CsgE is a bacterial protein involved in the export and assembly of curli fibers. The site on it was a mostly helical surface of hydrophobic and charged side chains, bordered by loops and strand.

Target sequence: MLKKLILLVLLFTPVSQADEIELGGMVLDRTISRFGKDFFFYYTSYWRDIPSTNGITVVIHEQVYPQAGTYLWVEMEQTKIFQTYFGRRQNDVKKMAEKAILISINEVARVKADSVFDTPQDNNF

Starting antibody Fv: VH: QVQLVESGGGSVQPGRSLRLSCEASGFEFRYAIMHWVRQPPGKGLEWVSSIHPLGLSIAYADSVKGRFTISRDNARNSLYLQMNSLRLEDTAFYYCAKDKYFRDTQTFSIYYWGQGTLVTVSS VL: QSVLTQPPSASGTPGQRVTISCSGSSSNIGGNNVYWYQQLPGTAPKLLIYRTNKRPSGVPDRFSGSRSGTSASLAISGLRSEDEADYYCAATDASDDYVWVFGTGTKVTVL

All structures and binding effects here were computed, and none was tested experimentally. Numbering runs sequentially along each chain rather than by an antibody scheme. Binder residues are labeled VH or VL, and the rest belong to CsgE.

Initially, VH CDR-H1 and CDR-H2 lay against Tyr46, Pro51 and Ile105, CDR-H3 covered Leu102 and Ile103, and salt bridges reached Lys99 and Glu107. Each design was made from and compared with the best so far, called the reference.

The first design changed VH Leu56 to Ile and VL Asp97 to Arg. Predicted binding was worse, and the starting Fv remained the reference. VH Ile56 still touched Tyr46, but VL Arg97 replaced a salt bridge to Lys99 with neighboring positive charges, a likely source of the loss.

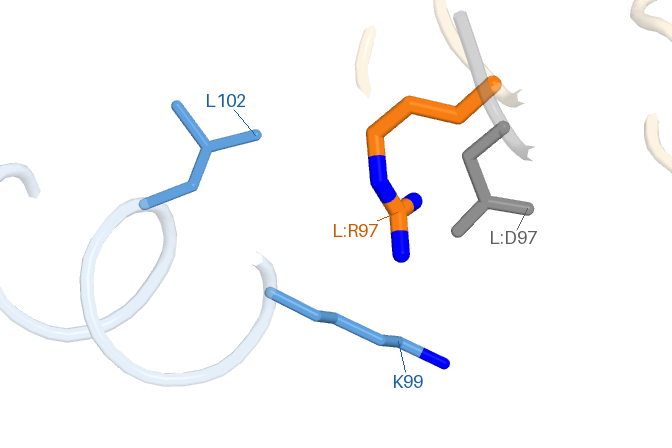
VL Asp97 to Arg near Lys99 and Leu102, with the old side chain gray, the new one orange and target residues blue. Here and below, any dashes link polar atoms that lie close in one sampled model; the discussion ignores those that don't recur across predictions.

After VH Arg30 to Lys and VH Asp99 to Tyr, the modeled binder held on about as tightly as the reference, which was retained. VH Tyr99 hydrogen-bonded to Asn106, where the aspartate had no lasting contact. However, VH Lys30 only grazed Pro51, and packing on Asp49 and Ile105 thinned, so the changes may have canceled out.

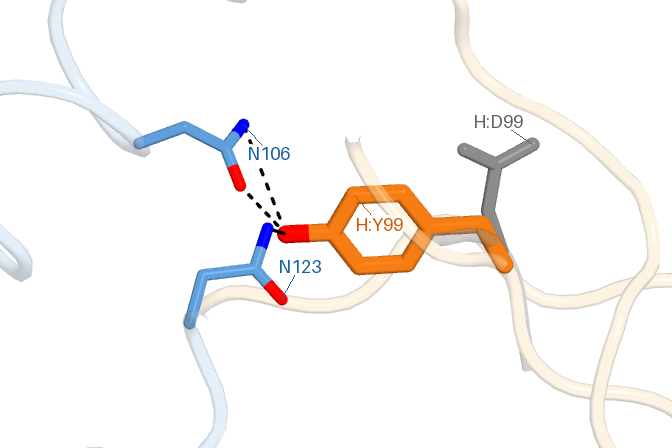
VH Asp99 to Tyr near Asn106 and Asn123.

The predicted outcome for VH Asp99 to Leu with VH Tyr112 to Phe was a large loss. No reliable binding arrangement emerged. The aspartate had made no consistent contact and the tyrosine had only brushed Asp122 and Asn124, so the contacts did not explain the result.

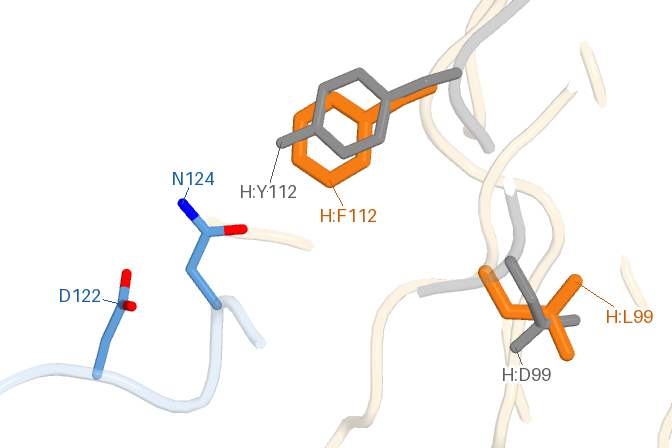
VH Tyr112 to Phe and VH Asp99 to Leu, with Asp122 and Asn124.

Under VH Leu54 to Tyr and VH Asp99 to Glu, computed binding was essentially unaffected, and the reference stood. The leucine had rested on Asp49, Ile50 and Ile105, whereas the larger tyrosine met Tyr46, and VH Glu99 stayed unengaged. The binder shifted, giving up Pro51 while gaining contacts with Ile81 and the Asn124 backbone.

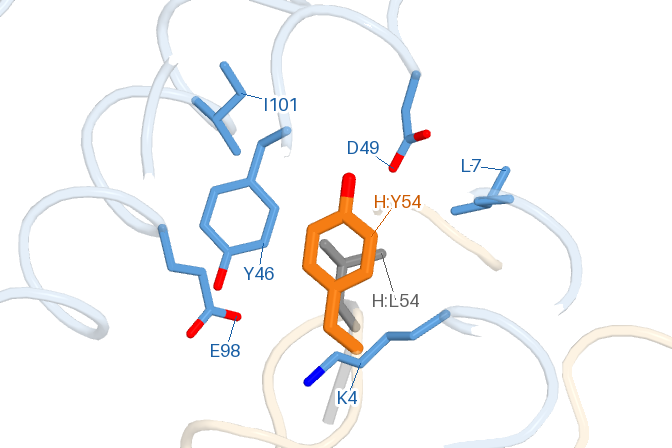
VH Leu54 to Tyr near Tyr46, Asp49 and Ile101, with the old binder overlaid on the new pose.

After VH Leu56 to Phe and VH Tyr112 to Ala, the binder was predicted to hold on far more loosely than the reference. It could not be placed with confidence. A rigid ring may have fitted against Tyr46 less well than leucine, or removing the tyrosine may have unsettled the base of CDR-H3.

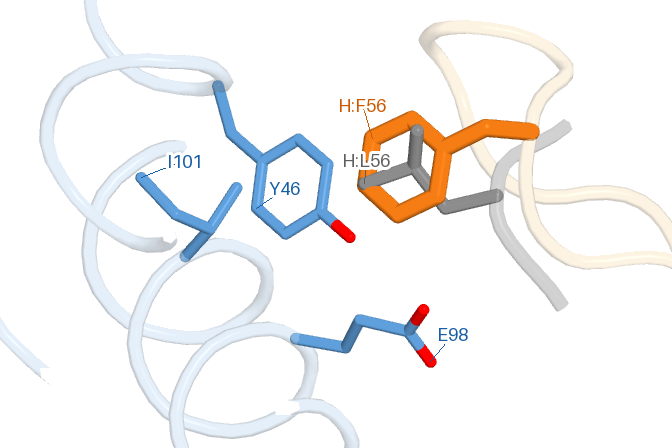
VH Leu56 to Phe near Tyr46, Glu98 and Ile101.

For VH Ser57 to Asn, VH Tyr101 to Lys, VL Ser95 to Phe and VL Tyr98 to Phe, the computed outcome was a large loss. The model gave no dependable complex. The serines had been peripheral, but VH Tyr101 had covered Ile103 and Asn106, and VL Tyr98 had touched Leu102. Putting lysine beside Ile103 was one plausible cost.

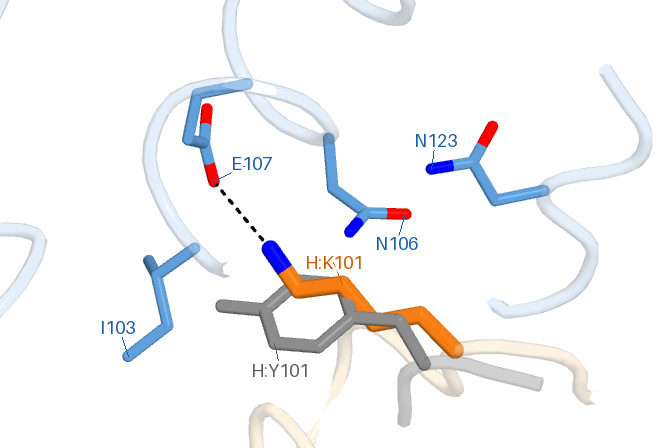
VH Tyr101 to Lys near Ile103, Asn106 and Glu107.

Under VH Gly26 to Ser, VH Gln106 to Lys, VH Phe108 to Asp and VL Ser95 to Asp, predicted binding was much worse, and the binder's position was uncertain. VH Phe108 had covered Leu102 and Ile103, while VH Gln106 had touched Ile103 and hydrogen-bonded to the Ile81 backbone. Charges probably suited this nonpolar patch poorly. The other mutated positions had made little or no contact.

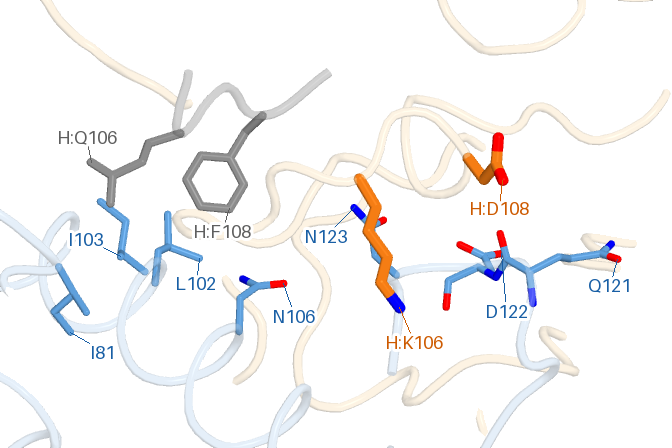
VH Phe108 to Asp and VH Gln106 to Lys near Ile81, Leu102 and Ile103, with the variant overlaid on the earlier pose.

After VH His52 to Asn and VH Lys100 to Gln, the modeled binder held on more tightly, and this design became the reference. The histidine had only skimmed Ile101, Leu102 and Ile105. The smaller asparagine settled against Leu102, as did VH Leu56, suggesting a closer fit of CDR-H2. VH Gln100 lost the lysine's faint contact with Asp122 and Asn123, and neither mutation could be credited alone.

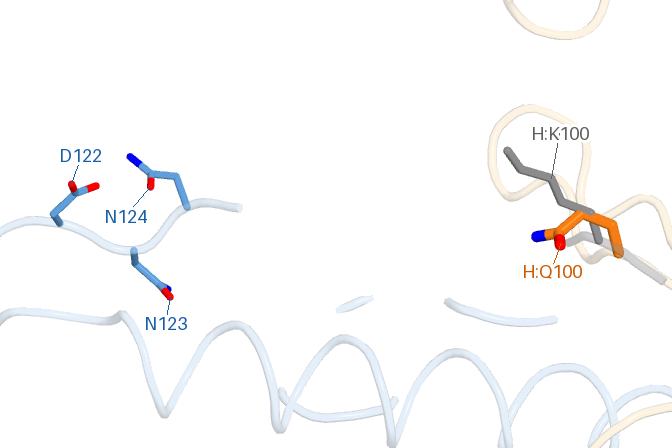
VH Lys100 to Gln near Asp122, Asn123 and Asn124.

The predicted outcome for VH Pro53 to Tyr with VH Leu56 to Ile was a large loss. The tyrosine extended the proline's Leu102 contact to Ile101 and Ile105, but the binder moved. VH Ile56 kept Glu98 while losing Tyr46 and Leu102, VH Asn52 left Leu102, and VH Leu54 left Asp49 and Ile105. The added bulk may have displaced the loop.

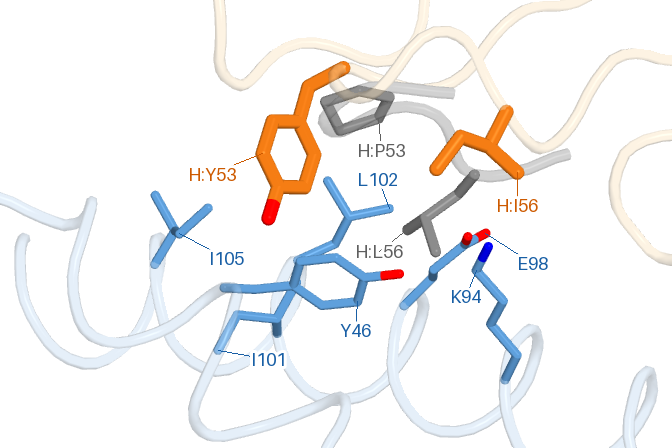
VH Leu56 to Ile and VH Pro53 to Tyr near Tyr46, Glu98, Leu102 and Ile105, with the old binder overlaid on the new pose.

Under VH Leu54 to Pro and VH Leu56 to Phe, computed binding was much worse, with no trustworthy placement. Together the leucines had spanned Tyr46, Asp49, Ile50, Glu98, Leu102 and Ile105. Proline could have distorted the loop, and phenylalanine at VH 56 had now appeared twice in heavy losses, though never alone.

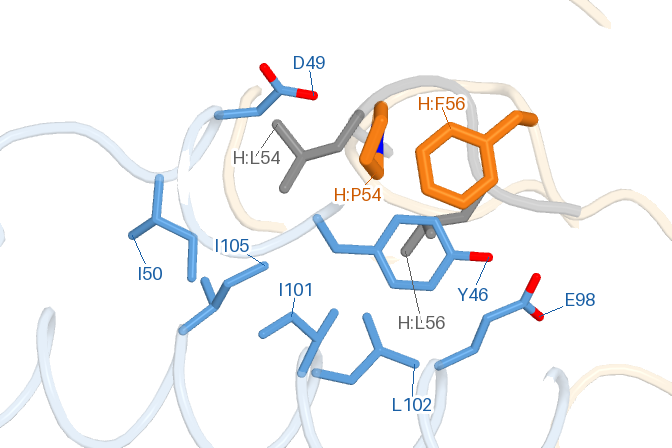
VH Leu56 to Phe and VH Leu54 to Pro near Tyr46, Asp49, Leu102 and Ile105.

After VH Tyr31 to Gly, VH Pro53 to Gly, VL Ser95 to Gly and VL Tyr98 to Leu, the predicted hold was far looser than the reference's. The VH glycines retained little of the packing on Pro51, Leu102 and Ile105, and the VL positions let go of Lys95 and Leu102. The binder shifted, and a new hydrogen bond from VH Asn52 to Glu98 apparently could not replace the lost nonpolar surface.

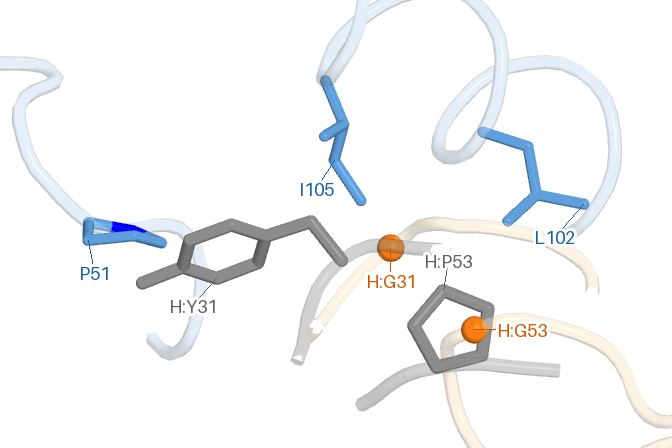
VH Tyr31 to Gly and VH Pro53 to Gly near Pro51, Leu102 and Ile105.

For VH Tyr31 to Met, VH Asn52 to Ser, VH Leu54 to Tyr and VL Asp97 to Trp, the modeled outcome was a large loss. VH Met31 preserved the old contacts, but VH Ser52 traded Leu102 for a hydrogen bond to Glu98, and VH Tyr54 left Ile50 and Ile105 for Tyr46. VL Trp97 lay against Lys99 and Leu102 without the salt bridge. Packing on Leu102 and Ile103 also receded elsewhere, so the cost was probably shared.

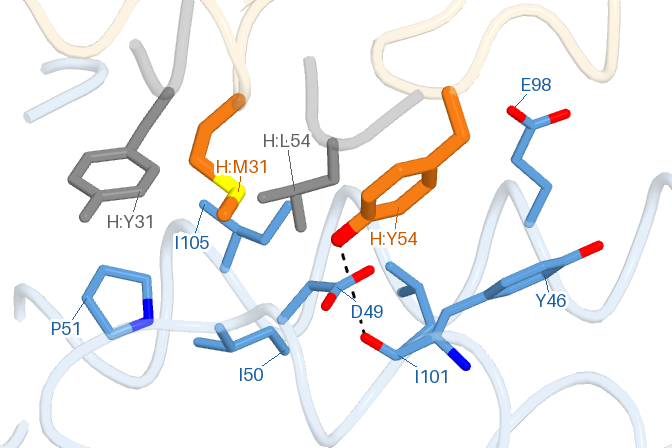
VH Tyr31 to Met and VH Leu54 to Tyr near Tyr46, Asp49, Pro51 and Ile105.

Under VH Tyr31 to Leu, VH Gly55 to Leu, VH Asp99 to Val and VL Asn32 to Gly, predicted binding was better, and all four were carried into a new reference. VH Leu31 kept Pro51 and Ile105 and added Phe125, which VH Val99 also brushed. VH Leu55 and VL Gly32 made no persistent contact. VH Asn52 and VH Ser57 gained hydrogen bonds to Glu98, although VL Tyr98 left Leu102. Both the Phe125 packing and the new bonds may have helped.

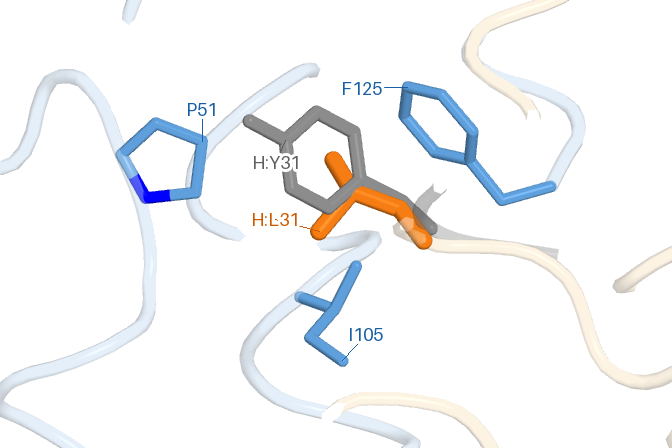
VH Tyr31 to Leu near Pro51, Ile105 and Phe125.

After VH Asn52 to Thr, VH Leu54 to Val, VH Ser57 to Thr and VH Phe108 to Val, the binder was expected to hold on far more loosely than the reference. Neither threonine kept the hydrogen bonds to Glu98, and VH Val108 no longer reached Leu102 or Ile103. VH Val54 maintained its packing, but the binder shifted and VH Leu56 lost Tyr46, Glu98 and Leu102. These short, branched side chains seemed unable to preserve the fit.

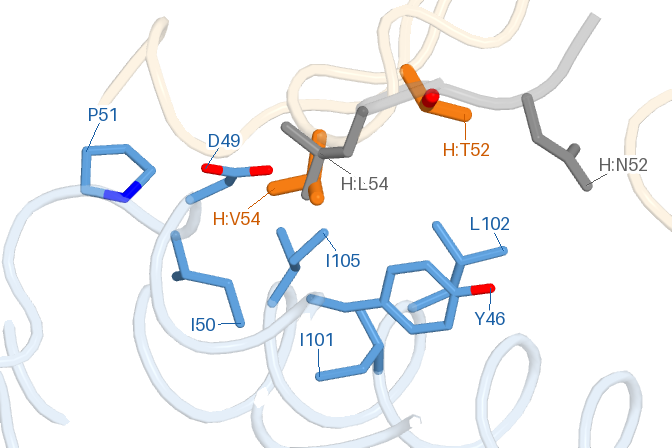
VH Leu54 to Val and VH Asn52 to Thr near Asp49, Ile50, Leu102 and Ile105.

The computed outcome for VH Arg30 to Pro, VH Leu31 to Ile, VH Leu54 to Ile and VH Arg103 to Glu was a large loss, with no credible complex. The first three positions had covered Asp49, Pro51, Ile105 and Phe125. Glutamate at VH 103 might have suited Arg110, but it removed the salt bridge partner of Glu107. Proline may also have strained CDR-H1.

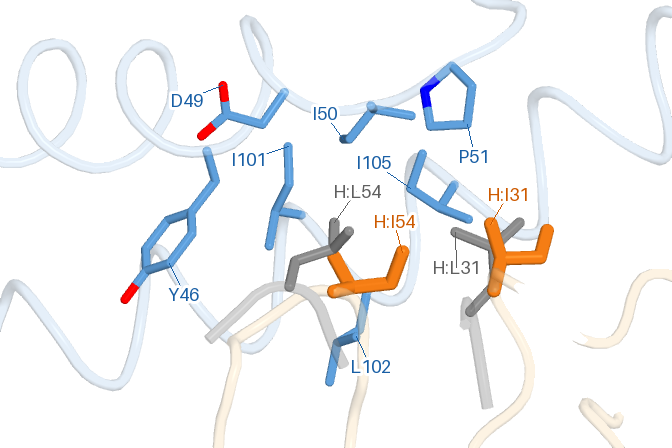
VH Leu54 to Ile and VH Leu31 to Ile near Asp49, Pro51 and Ile105.

The best design combined VH Tyr31 to Leu, VH His52 to Asn, VH Gly55 to Leu, VH Asp99 to Val, VH Lys100 to Gln and VL Asn32 to Gly. It was predicted to bind far better than the starting Fv, with a confidently modeled interface.

Final sequence: VH: QVQLVESGGGSVQPGRSLRLSCEASGFEFRLAIMHWVRQPPGKGLEWVSSINPLLLSIAYADSVKGRFTISRDNARNSLYLQMNSLRLEDTAFYYCAKVQYFRDTQTFSIYYWGQGTLVTVSS VL: QSVLTQPPSASGTPGQRVTISCSGSSSNIGGGNVYWYQQLPGTAPKLLIYRTNKRPSGVPDRFSGSRSGTSASLAISGLRSEDEADYYCAATDASDDYVWVFGTGTKVTVL

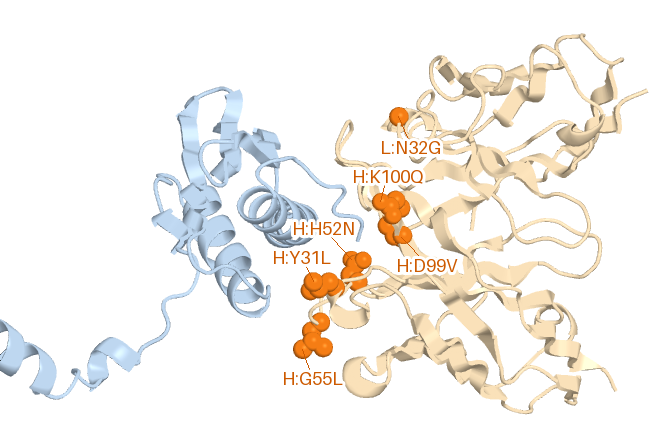
The final complex, with CsgE pale blue, the Fv pale orange and side chains that differ from the start as orange spheres.

Overall, the predictions favored nonpolar coverage of Leu102, Ile103 and Ile105. This came from an aromatic ring at VH 108, compact VH Ile33 and VH Pro53, and leucines at VH 31, 54 and 56, which also reached Pro51, Phe125 and Tyr46. Around that core they favored small hydrogen-bonding side chains at VH 52 and 57 for Glu98, glutamine at VH 106 for the Ile81 backbone, and tyrosine at VH 101 along Asn106 and Glu107. Charges were complementary, with VL Asp96 and VL Asp97 facing Lys95 and Lys99, and VH Arg103 facing Glu107.

The predictions disfavored reversing those salt bridges, placing charges against the nonpolar core, shrinking the side chains that covered it, adding rings at VH 53 or 56, and replacing VH Tyr112. Because mutations always came in groups, each preference remained an inference.